User: Which surface of the target does this small helical binder cover at the start? The target is the bifunctional adenosylcobalamin biosynthesis protein from Gammaproteobacteria, possibly just one domain of it.
Target sequence: MKKNLVIGGVRSGKSRYAEKTAQEYATQLGLPVVYIATAEAFDDEMKSRIERHKHTRPKQWQTIESGPKLVDSLNAIEETCIILIDCLTVWLNNCLYYQQIDWQEEKQRFLDWLARTKHAVIMVSNEVGFSITPDNALARQFADEQGWLNQDVARIASTVTFTIAGIPHELKHD
Starting binder: STEEEEDERRWKERMYEKLKKDMLEKYREYEEAKANGEPNEDEAEREFIKAFLEFMFFQLVLLDMDDQ

This is the structural model for those sequences.
């Protein structure tokens, strides 16, 4: 099944495009959509703000809130469906935030899952290299890991789309 | 509403500056602990990493949340 990576910067339209694509796949294939939300707030005020400003999704979409163990959440999905992961960059951030999480191990588990899965998968990711100028070692590490994740996912994906100014452009297609 | 939009914008600006300031303070504390060989260097590093990633989360999620 199709594996689509959508990359864009802040306010580029990446989530809107990915949601539209998921709905199109659902209509074409007659499959349900499972939305994987990777945003795990660190305090109650941020959580409240996220809830008040959530983008409205179709009511019939199942939502799974995933922490850093993304593949554990994905493996719980039994029936073939369309999986929309929003977003991989926040997932990376979660993995780095928790000391007990080995990012390289979780990344490899995801890449292996992605290569083998029978689900249709749409993944949202950020192009951090355009958006952030590193000014310390941690900022450089984050930018590097995000860039490498994008490359590794793009090698497996059947399509890669870049969004800028609300306009999608395909960088890779079958 | 415009009033709600202005309140949200002001909150985002305040929160951005707060999280950035907290992160830079933790960075300075870590650099001082490292330079002085202090026994709390590892804890100071963890506090800096946490503050940095909280600031990153805010930018990736809350500043990007109005992606239309």
């Amino acid at each position: 099944m199709k594996k689509n990576l959508v990359i864009g910067g802040v306010r580029s339209g990446k989530s809107r495009y990915a949601e539209k694509t998921a709905q199109e796949y659902a209509t074409q294939l007659g499959l349900p959509v499972v939305y994987i939300a990777t945003a795990e707030a660190f305090d109650d005020e941020m959580k409240s703000r996220i809830e008040r400003h959530k983008h409205t999704r179709p009511k019939q979409w199942q939502t799974i809130e995933s922490g850093p163990k993304l593949v554990d959440s994905l493996n719980a999905i039994e029936e073939t469906c369309i999986i929309l992961i929003d977003c991989l960059t926040v997932w990376l951030n979660n993995c780095l935030y928790y000391q007990q999480i080995d990012w390289q191990e979780e990344k490899q588990r995801f890449l292996d899952w992605l290569a083998r899965t029978k689900h249709a998968v749409i993944m949202v990711s950020n192009e951090v290299g355009f958006s952030i100028t590193p000014d310390n070692a941690l900022a450089r590490q984050f930018a590097d890991e995000q860039g490498w994740l994008n490359q590794d996912v793009a090698r497996i994906a059947s399509t890669v789309t870049f969004t800028i100014a609300g306009i999608p452009h395909e960088l890779k297609h079958d | 509403s415009t009033e709600e939009e202005e309140d949200e914008r002001r909150w985002k600006e305040r929160m951005y500056e707060k999280l950035k300031k907290d992160m830079l303070e933790k960075y300075r504390e870590y650099e001082e602990a490292k330079a002085n060989g202090e026994p709390n260097e590892d804890e100071a590093e963890r506090e800096f990493i946490k503050a940095f990633l909280e600031f990153m989360f805010f930018q990736l999620v809350l500043l990007d949340m109005d992606d239309q």

Reply: It covers a largely greasy groove with a charged rim. The target's Phe42, Met46, Ile50, Val90, Leu96, Tyr97, Leu138 and Phe142 supply most of the greasy surface, while its Lys14, Arg49 and Arg52 add positive charge. The binder's helix 2 lies along the groove, with Phe52, Leu53, Phe57 and Val61 among its contacts. Helix 1 adds Glu8 and Trp11 near Arg49. All of this is computed, structures and binding effects alike; plausible as they are, they remain predictions, not measurements.

User: Start with Glu54, on helix 2. Does E54K improve binding to the target?

Reply: No, it's predicted to be roughly neutral, so the starting design stays the running best. Glu54 packs on the target's Phe42 and Tyr97 and hydrogen-bonds to Tyr97. Lys54 keeps Phe42, swaps Tyr97 for Met46, and forms a salt bridge with the target's Asp43. The new charge pairing probably offsets the lost hydrogen bond.

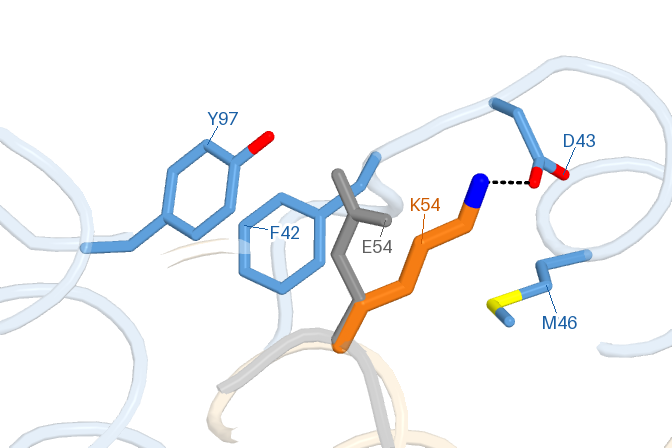
Close-up of E54K, with the old side chain in gray, the new one in orange, and the target's Phe42, Asp43, Met46 and Tyr97 in blue. Here and below, any dashes link polar atoms that lie close in one sampled model; the description keeps to bonds found in a majority of the models.

User: Two residues along the same helix, does the M56K variant hold on to the target more tightly?

Reply: Seemingly not; its predicted grip stays similar, and the running best is unchanged. Met56 packs on the target's Ile132 and Phe142. Lys56 gives up Ile132, touches Asn93 and keeps Phe142, which the binder's Phe52 now reaches too. Lysine's long chain can probably still lie against a greasy neighbor.

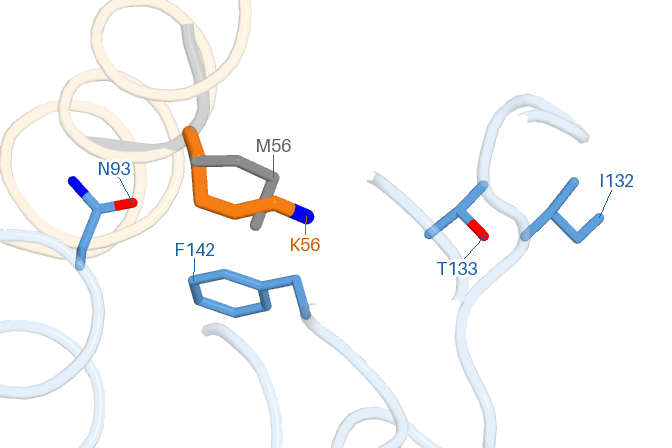
Close-up of M56K beside the target's Asn93, Ile132, Thr133 and Phe142.

User: Now a design with four swaps: F48N + F52E + E54T on helix 2 and Q68Y at the chain's end. Does it render the binder less effective at binding the target?

Reply: Yes, far less effective by prediction, so it is dropped. In the running best, Phe48 and Phe52 both pack on the target's Leu138, Phe52 also reaches Ala139, Glu54 meets Phe42 and Tyr97, and the backbone of Gln68 hydrogen-bonds to Arg16. The model finds no dependable placement for the variant, so its new contacts can't be read. Putting polar and charged side chains where two aromatics met a greasy patch is a likely factor, but the four swaps can't be separated.

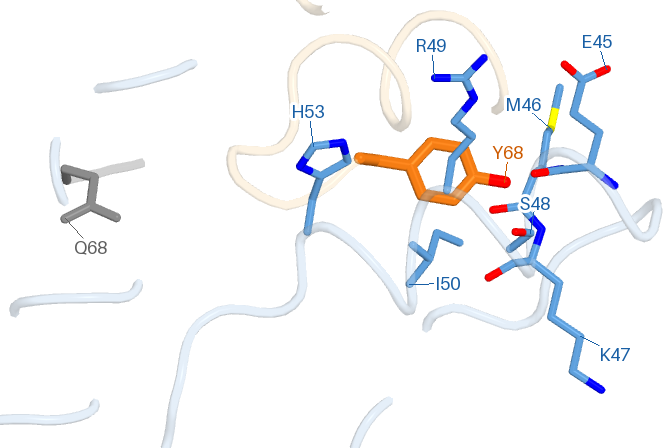
Close-up of Q68Y, the variant laid onto the earlier design's pose, near the target's Glu45, Met46, Lys47, Ser48, Arg49, Ile50 and His53.

User: Does W11M + M15A on helix 1, with M56E + L60I on helix 2, impair binding of this binder to the target?

Reply: Yes, binding is badly impaired in the prediction, and the running best stands. Trp11 hydrogen-bonds to the target's Glu45 and packs on it and Arg49; Met15 only grazes Glu45 and Met46. Met56 sits on Ile132 and Phe142, and Leu60 on Thr89 and Val90. Again the variant has no trustworthy pose, so the contacts can't say which swap does the damage. Losing the large Trp11 may contribute.

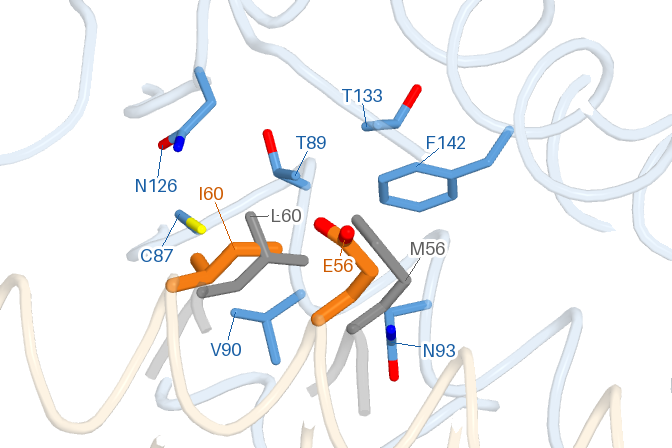
Close-up of L60I and M56E near the target's Cys87, Thr89, Val90, Asn93, Asn126, Thr133 and Phe142.

User: Back to helix 2 alone. Does R46W + F52M improve binding to the target?

Reply: No, it makes predicted binding worse, so neither swap is kept. Trp46 packs on the target's Gln99, which Arg46 merely grazes, and Met52 still touches Leu138 and Ala139 as Phe52 does. The losses are elsewhere: Tyr27 leaves Asn136, Phe48 leaves Leu138 and Leu53 stops packing on Asn93, while Leu60 gains Asn126. The pair may shift the binder slightly, at the expense of those neighbors; which swap is responsible stays open.

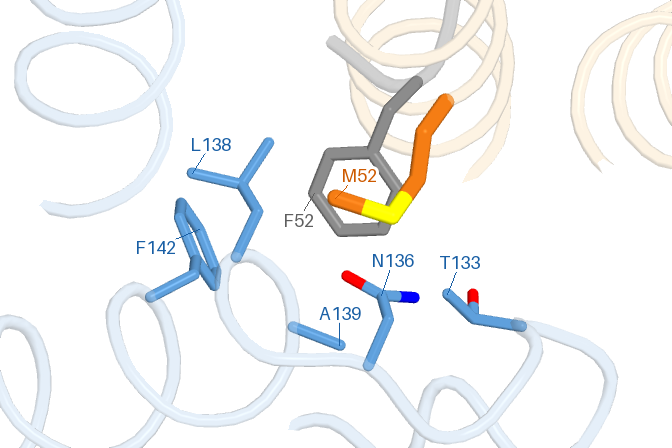
Close-up of F52M beside the target's Thr133, Asn136, Leu138, Ala139 and Phe142.

User: Does the E8Y + F57Y + D64A + D67S variant, spread over both helices and the end loop, hold on to the target more tightly?

Reply: Seemingly not; its predicted grip loosens, and the running best remains. Glu8 makes salt bridges with the target's Arg49 and Arg52 and a hydrogen bond to His53; Tyr8 only packs on Arg49 and His53, though Asp7 picks up a salt bridge with Arg49. Tyr57 keeps most of Phe57's packing, loses Ile50, and gains hydrogen bonds to the backbone of Glu40 and Ala41. Ala64 loses Asp64's salt bridge with Lys14 and its other contacts, and Ser67 has little of Asp67's hold on Arg11, Gly13 and Lys14. Removing three acidic side chains near a basic rim at once may be the cost, but no single swap can be blamed.

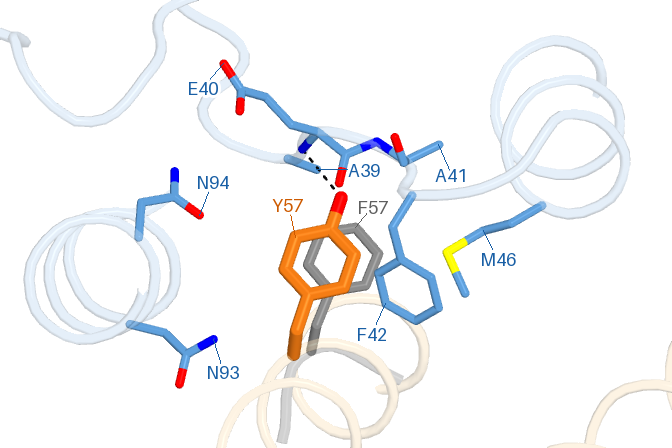
Close-up of F57Y beside the target's Ala39, Glu40, Ala41, Phe42, Met46, Asn93 and Asn94.

User: A single swap on helix 2: does I49T render the binder less effective at binding the target?

Reply: No, more effective, by prediction. I49T is carried forward into the new running best. Both Ile49 and the smaller, more polar Thr49 pack on the target's Leu138, and no other contact changes, so the contacts don't explain the gain.

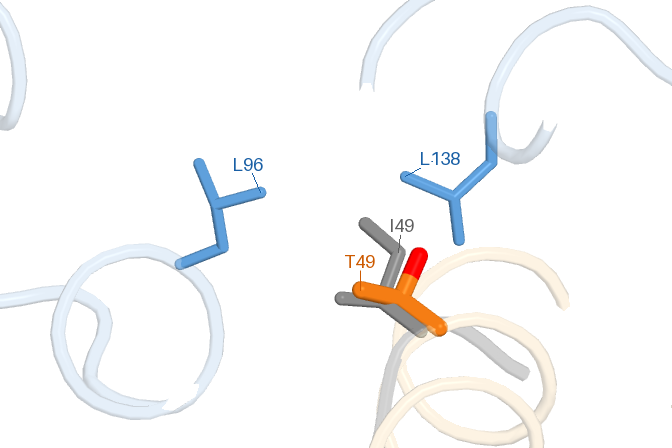
Close-up of I49T beside the target's Leu96 and Leu138.

User: With Thr49 in place, does Y27R + F52H + L60F + M65Q impair binding of this binder to the target?

Reply: Yes, predicted binding is severely impaired, and the running best is kept. On helix 1, Tyr27 packs on the target's Pro134 and Asn136 and hydrogen-bonds to the backbone of Asp135; Arg27 has a salt bridge with Asp135 instead. On helix 2, His52 still touches Leu138 and Ala139. Phe60 keeps Thr89 but trades Val90 and Asn93 for Asn126, Val128 and Phe142, and Gln65 loses Ile50 while hydrogen-bonding to His53. Phe48 also leaves Leu138, and the binder's Arg14 ends up near the target's Arg49, where like charges should repel. How much each swap costs is unknown.

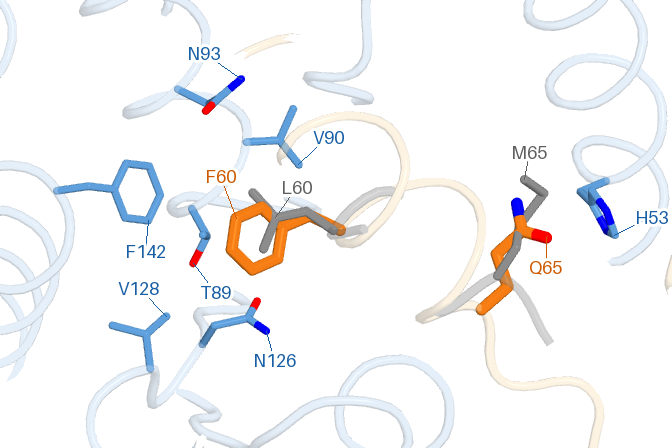
Close-up of L60F and M65Q beside the target's His53, Thr89, Val90, Asn93, Asn126, Val128 and Phe142.

User: Does F48Y + L53F, both on helix 2, improve binding to the target?

Reply: Yes, according to the prediction, and both swaps join the running best. Leu53 packs on the target's Asn93, Leu96 and Tyr97; Phe53 keeps all three, adds Leu138 and Phe142, and retains the backbone hydrogen bond to Asn93. Tyr48 holds Leu138 but drops Asn136, which Tyr27 also leaves, and Glu54 loses its hydrogen bond to Tyr97. Arg46's backbone and Thr49 both gain contact with Gln99. The larger aromatic at 53 probably covers more greasy surface, though the pair is never split.

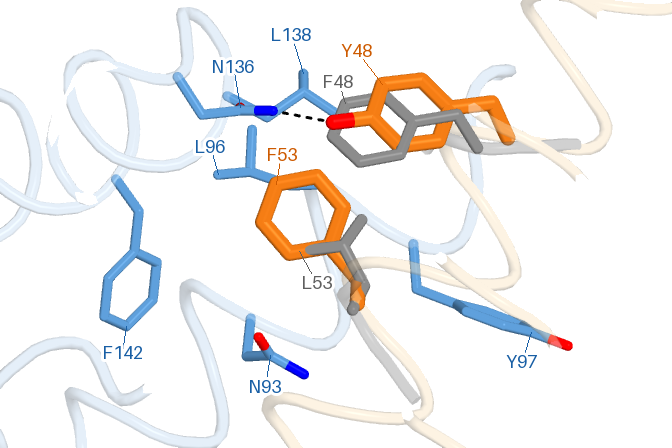
Close-up of L53F and F48Y beside the target's Asn93, Leu96, Tyr97, Asn136, Leu138 and Phe142.

User: Taking position 52 by itself, does the F52N variant hold on to the target more tightly?

Reply: Seemingly not; its predicted grip loosens, so Phe52 stays. Phe52 packs on the target's Leu138 and Ala139, whereas Asn52 reaches only Leu138. Leu60 gains Phe142, evidently not enough to compensate. A small polar side chain is likely a poor filler for this greasy spot.

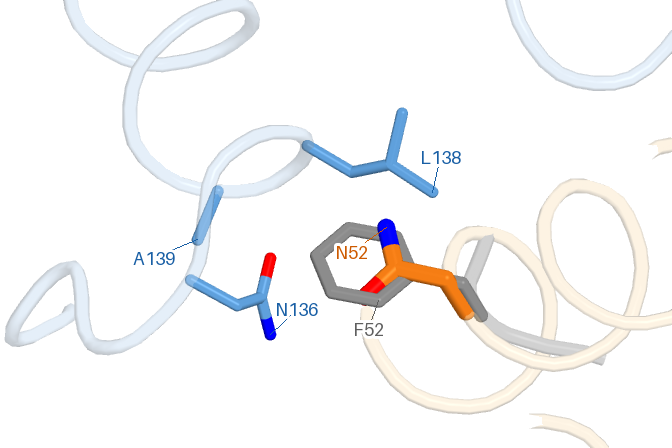
Close-up of F52N beside the target's Asn136, Leu138 and Ala139.

User: Does D7E on helix 1, with Y48W + L62I + D64E on helix 2, render the binder less effective at binding the target?

Reply: No, more effective, in the model's estimate, and all four swaps are carried forward. Glu7 keeps Asp7's salt bridge with the target's Arg49. Trp48 packs on Leu138 and Asn136, and Tyr27 regains Asn136. On the debit side, Ile62 keeps only Ile50, losing Met46 and Arg49; Glu64 still packs on Val10 but loses the salt bridge with Lys14 and the hydrogen bond to Arg11's backbone; and Leu60 leaves Val90. Trp48's larger aromatic surface may help outweigh this, but the swaps are not tested apart.

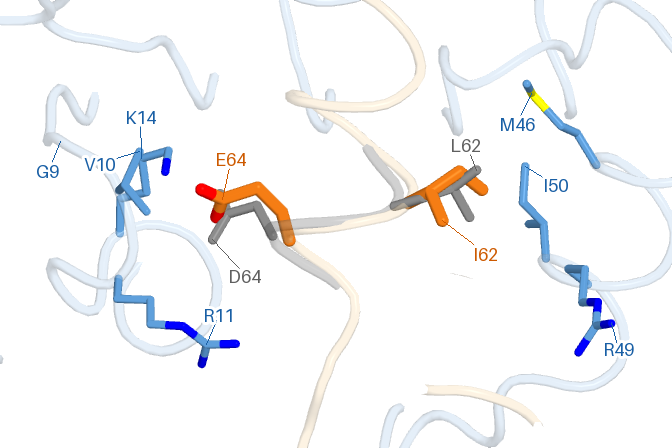
Close-up of D64E and L62I beside the target's Gly9, Val10, Arg11, Lys14, Met46, Arg49 and Ile50.

User: On that new running best, does W11N + F52T + E54D + D66R impair binding of this binder to the target?

Reply: Yes, the prediction has binding heavily impaired, and none of the four is kept. Trp11 hydrogen-bonds to the target's Glu45 and packs on it and Arg49, Phe52 covers Leu138 and Ala139, and Glu54 packs on Phe42 despite lying near the like-charged Asp43. Asp66, in the end loop, only skims Arg11 and His53. The variant's pose is too uncertain to read. Shrinking two large aromatics at once is a plausible cause, not an isolated one.

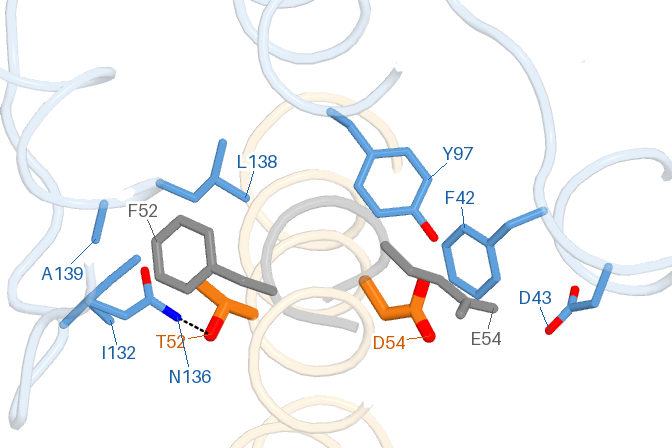
Close-up of F52T and E54D near the target's Phe42, Asp43, Tyr97, Ile132, Asn136, Leu138 and Ala139.

User: Does Y27H on helix 1, with W48N + V61L + M65N on helix 2, improve binding to the target?

Reply: No, it makes binding worse, the model predicts, so the running best holds. His27 and Asn48 have only faint contact with the target's Asn136 and Leu138, where Tyr27 and Trp48 pack firmly. Leu61 keeps Ala39 and Val90 but loses Ile50, and Asn65 gives up most of Met65's contact with Arg49, Ile50 and His53. Thr49 also leaves Leu138. New salt bridges from Glu7 and Glu8 to Arg52 don't make up for this, probably because so much packing goes at once.

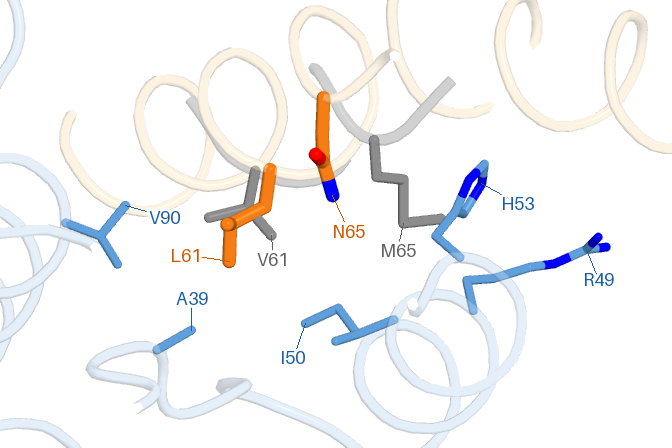
Close-up of V61L and M65N beside the target's Ala39, Arg49, Ile50, His53 and Val90.

User: Position 52 again, now alongside Trp48 and Phe53. Does the F52N variant hold on to the target more tightly?

Reply: Seemingly not; its grip loosens in this prediction too, and Phe52 remains. Asn52 again keeps the target's Leu138 and loses Ala139. Glu7 loses its salt bridge with Arg49, and Arg46's backbone and Thr49 let go of Gln99. Trp11 and Met15 gain Met46, and Met23 gains Asn136. The likely reason is as before: asparagine is too small and polar to replace phenylalanine here.

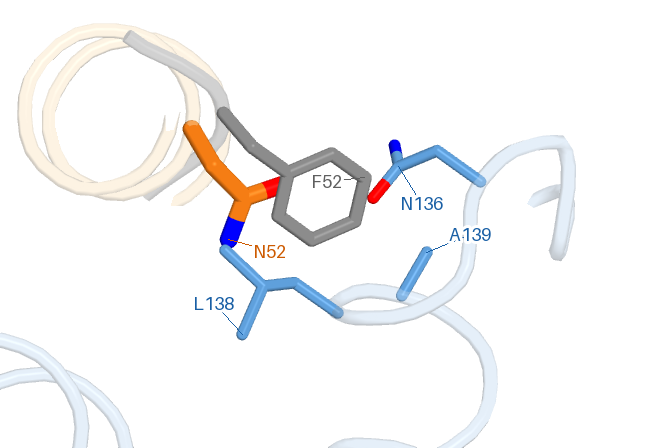
Close-up of F52N, in the later design, beside the target's Asn136, Leu138 and Ala139.

User: In the end loop, does D67Y render the binder less effective at binding the target?

Reply: No; equally effective, as far as the prediction can tell, so the running best is unchanged. Asp67 has no steady contact in this design, and Tyr67 only brushes the target's His53. Asp66's backbone gains a hydrogen bond to His53 and Leu60 regains Val90, without a visible benefit. A loop residue with so little contact probably has little influence.

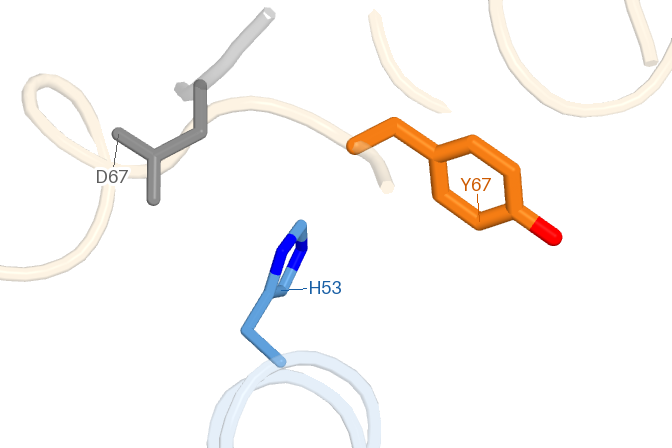
Close-up of D67Y, the old binder laid onto the new pose, beside the target's His53.

User: On helix 1, does E8M impair binding of this binder to the target?

Reply: No; binding is left intact, by prediction, but not improved, so Glu8 stays. Glu8 has a salt bridge with the target's Arg49, while Met8 packs on the same residue. That packing, with Glu7's salt bridge to Arg49 still present, may cover the loss.

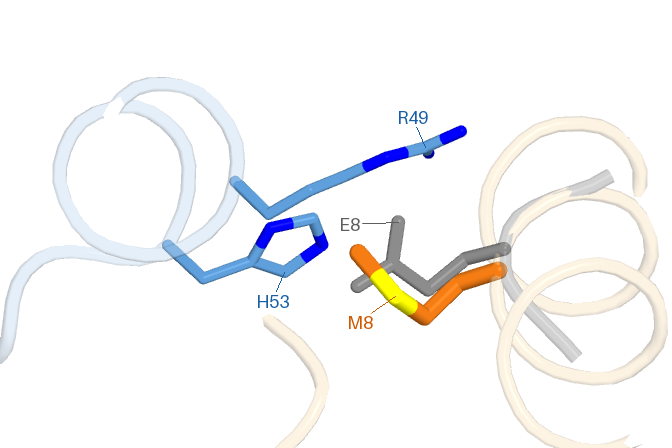
Close-up of E8M beside the target's Arg49 and His53.

User: And with a helix 2 swap added, does E8M + E45K improve binding to the target?

Reply: No, it's roughly neutral in the prediction, and the running best stands. Met8 again packs on the target's Arg49 in place of the salt bridge. The binder's residue 45 has no steady contact as either glutamate or lysine, which probably explains why it matters little. Leu60 regains Val90.

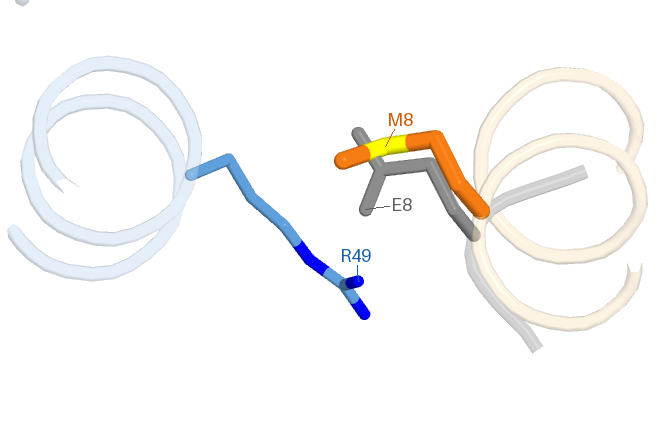
Close-up of E8M, in the design that also carries E45K, beside the target's Arg49.

User: Which design is the overall best, then?

Reply: The one combining I49T, F48Y + L53F and D7E + Y48W + L62I + D64E, with tryptophan replacing the interim tyrosine at 48. It is predicted to bind far better than the start.
Final binder: STEEEEEERRWKERMYEKLKKDMLEKYREYEEAKANGEPNEDEAEREWTKAFFEFMFFQLVILEMDDQ

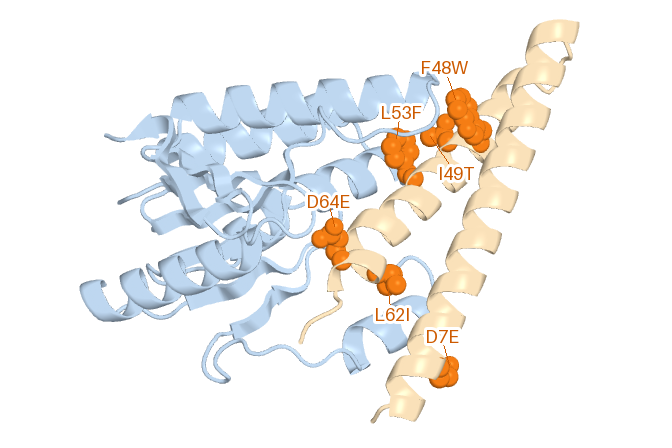
The whole final complex, target in pale blue and binder in pale orange, with side chains that differ from the start as orange spheres.

User: What does this target want from a binder?

Reply: The predictions favor a helix that fills the groove with greasy, mostly aromatic side chains. The clearest case is Phe52, against the target's Leu138 and Ala139: asparagine alone weakens the design in two backgrounds, and every other replacement appears only in losing combinations. Next to it, Thr49 is the one single swap that helps.

Large aromatics at 48 and 53 also look favorable, meeting Leu138 and, from 53, Asn93, Leu96, Tyr97 and Phe142. Their gains come in combinations, so their separate shares are unknown. Keeping Trp11, Tyr27, Phe57, Leu60, Val61 and Met65 is the cautious choice, since changes there appear only in losing groups.

Near Arg49, acidic residues at 7 and 8 suit the positive charge, yet Met8 does as well as Glu8. Single swaps to lysine at 54 and 56 are tolerated, as is tyrosine at 67, so those positions offer freedom rather than clear gains. What to avoid is small or polar side chains in the greasy center, above all at 52, and several swaps at once among the packed positions.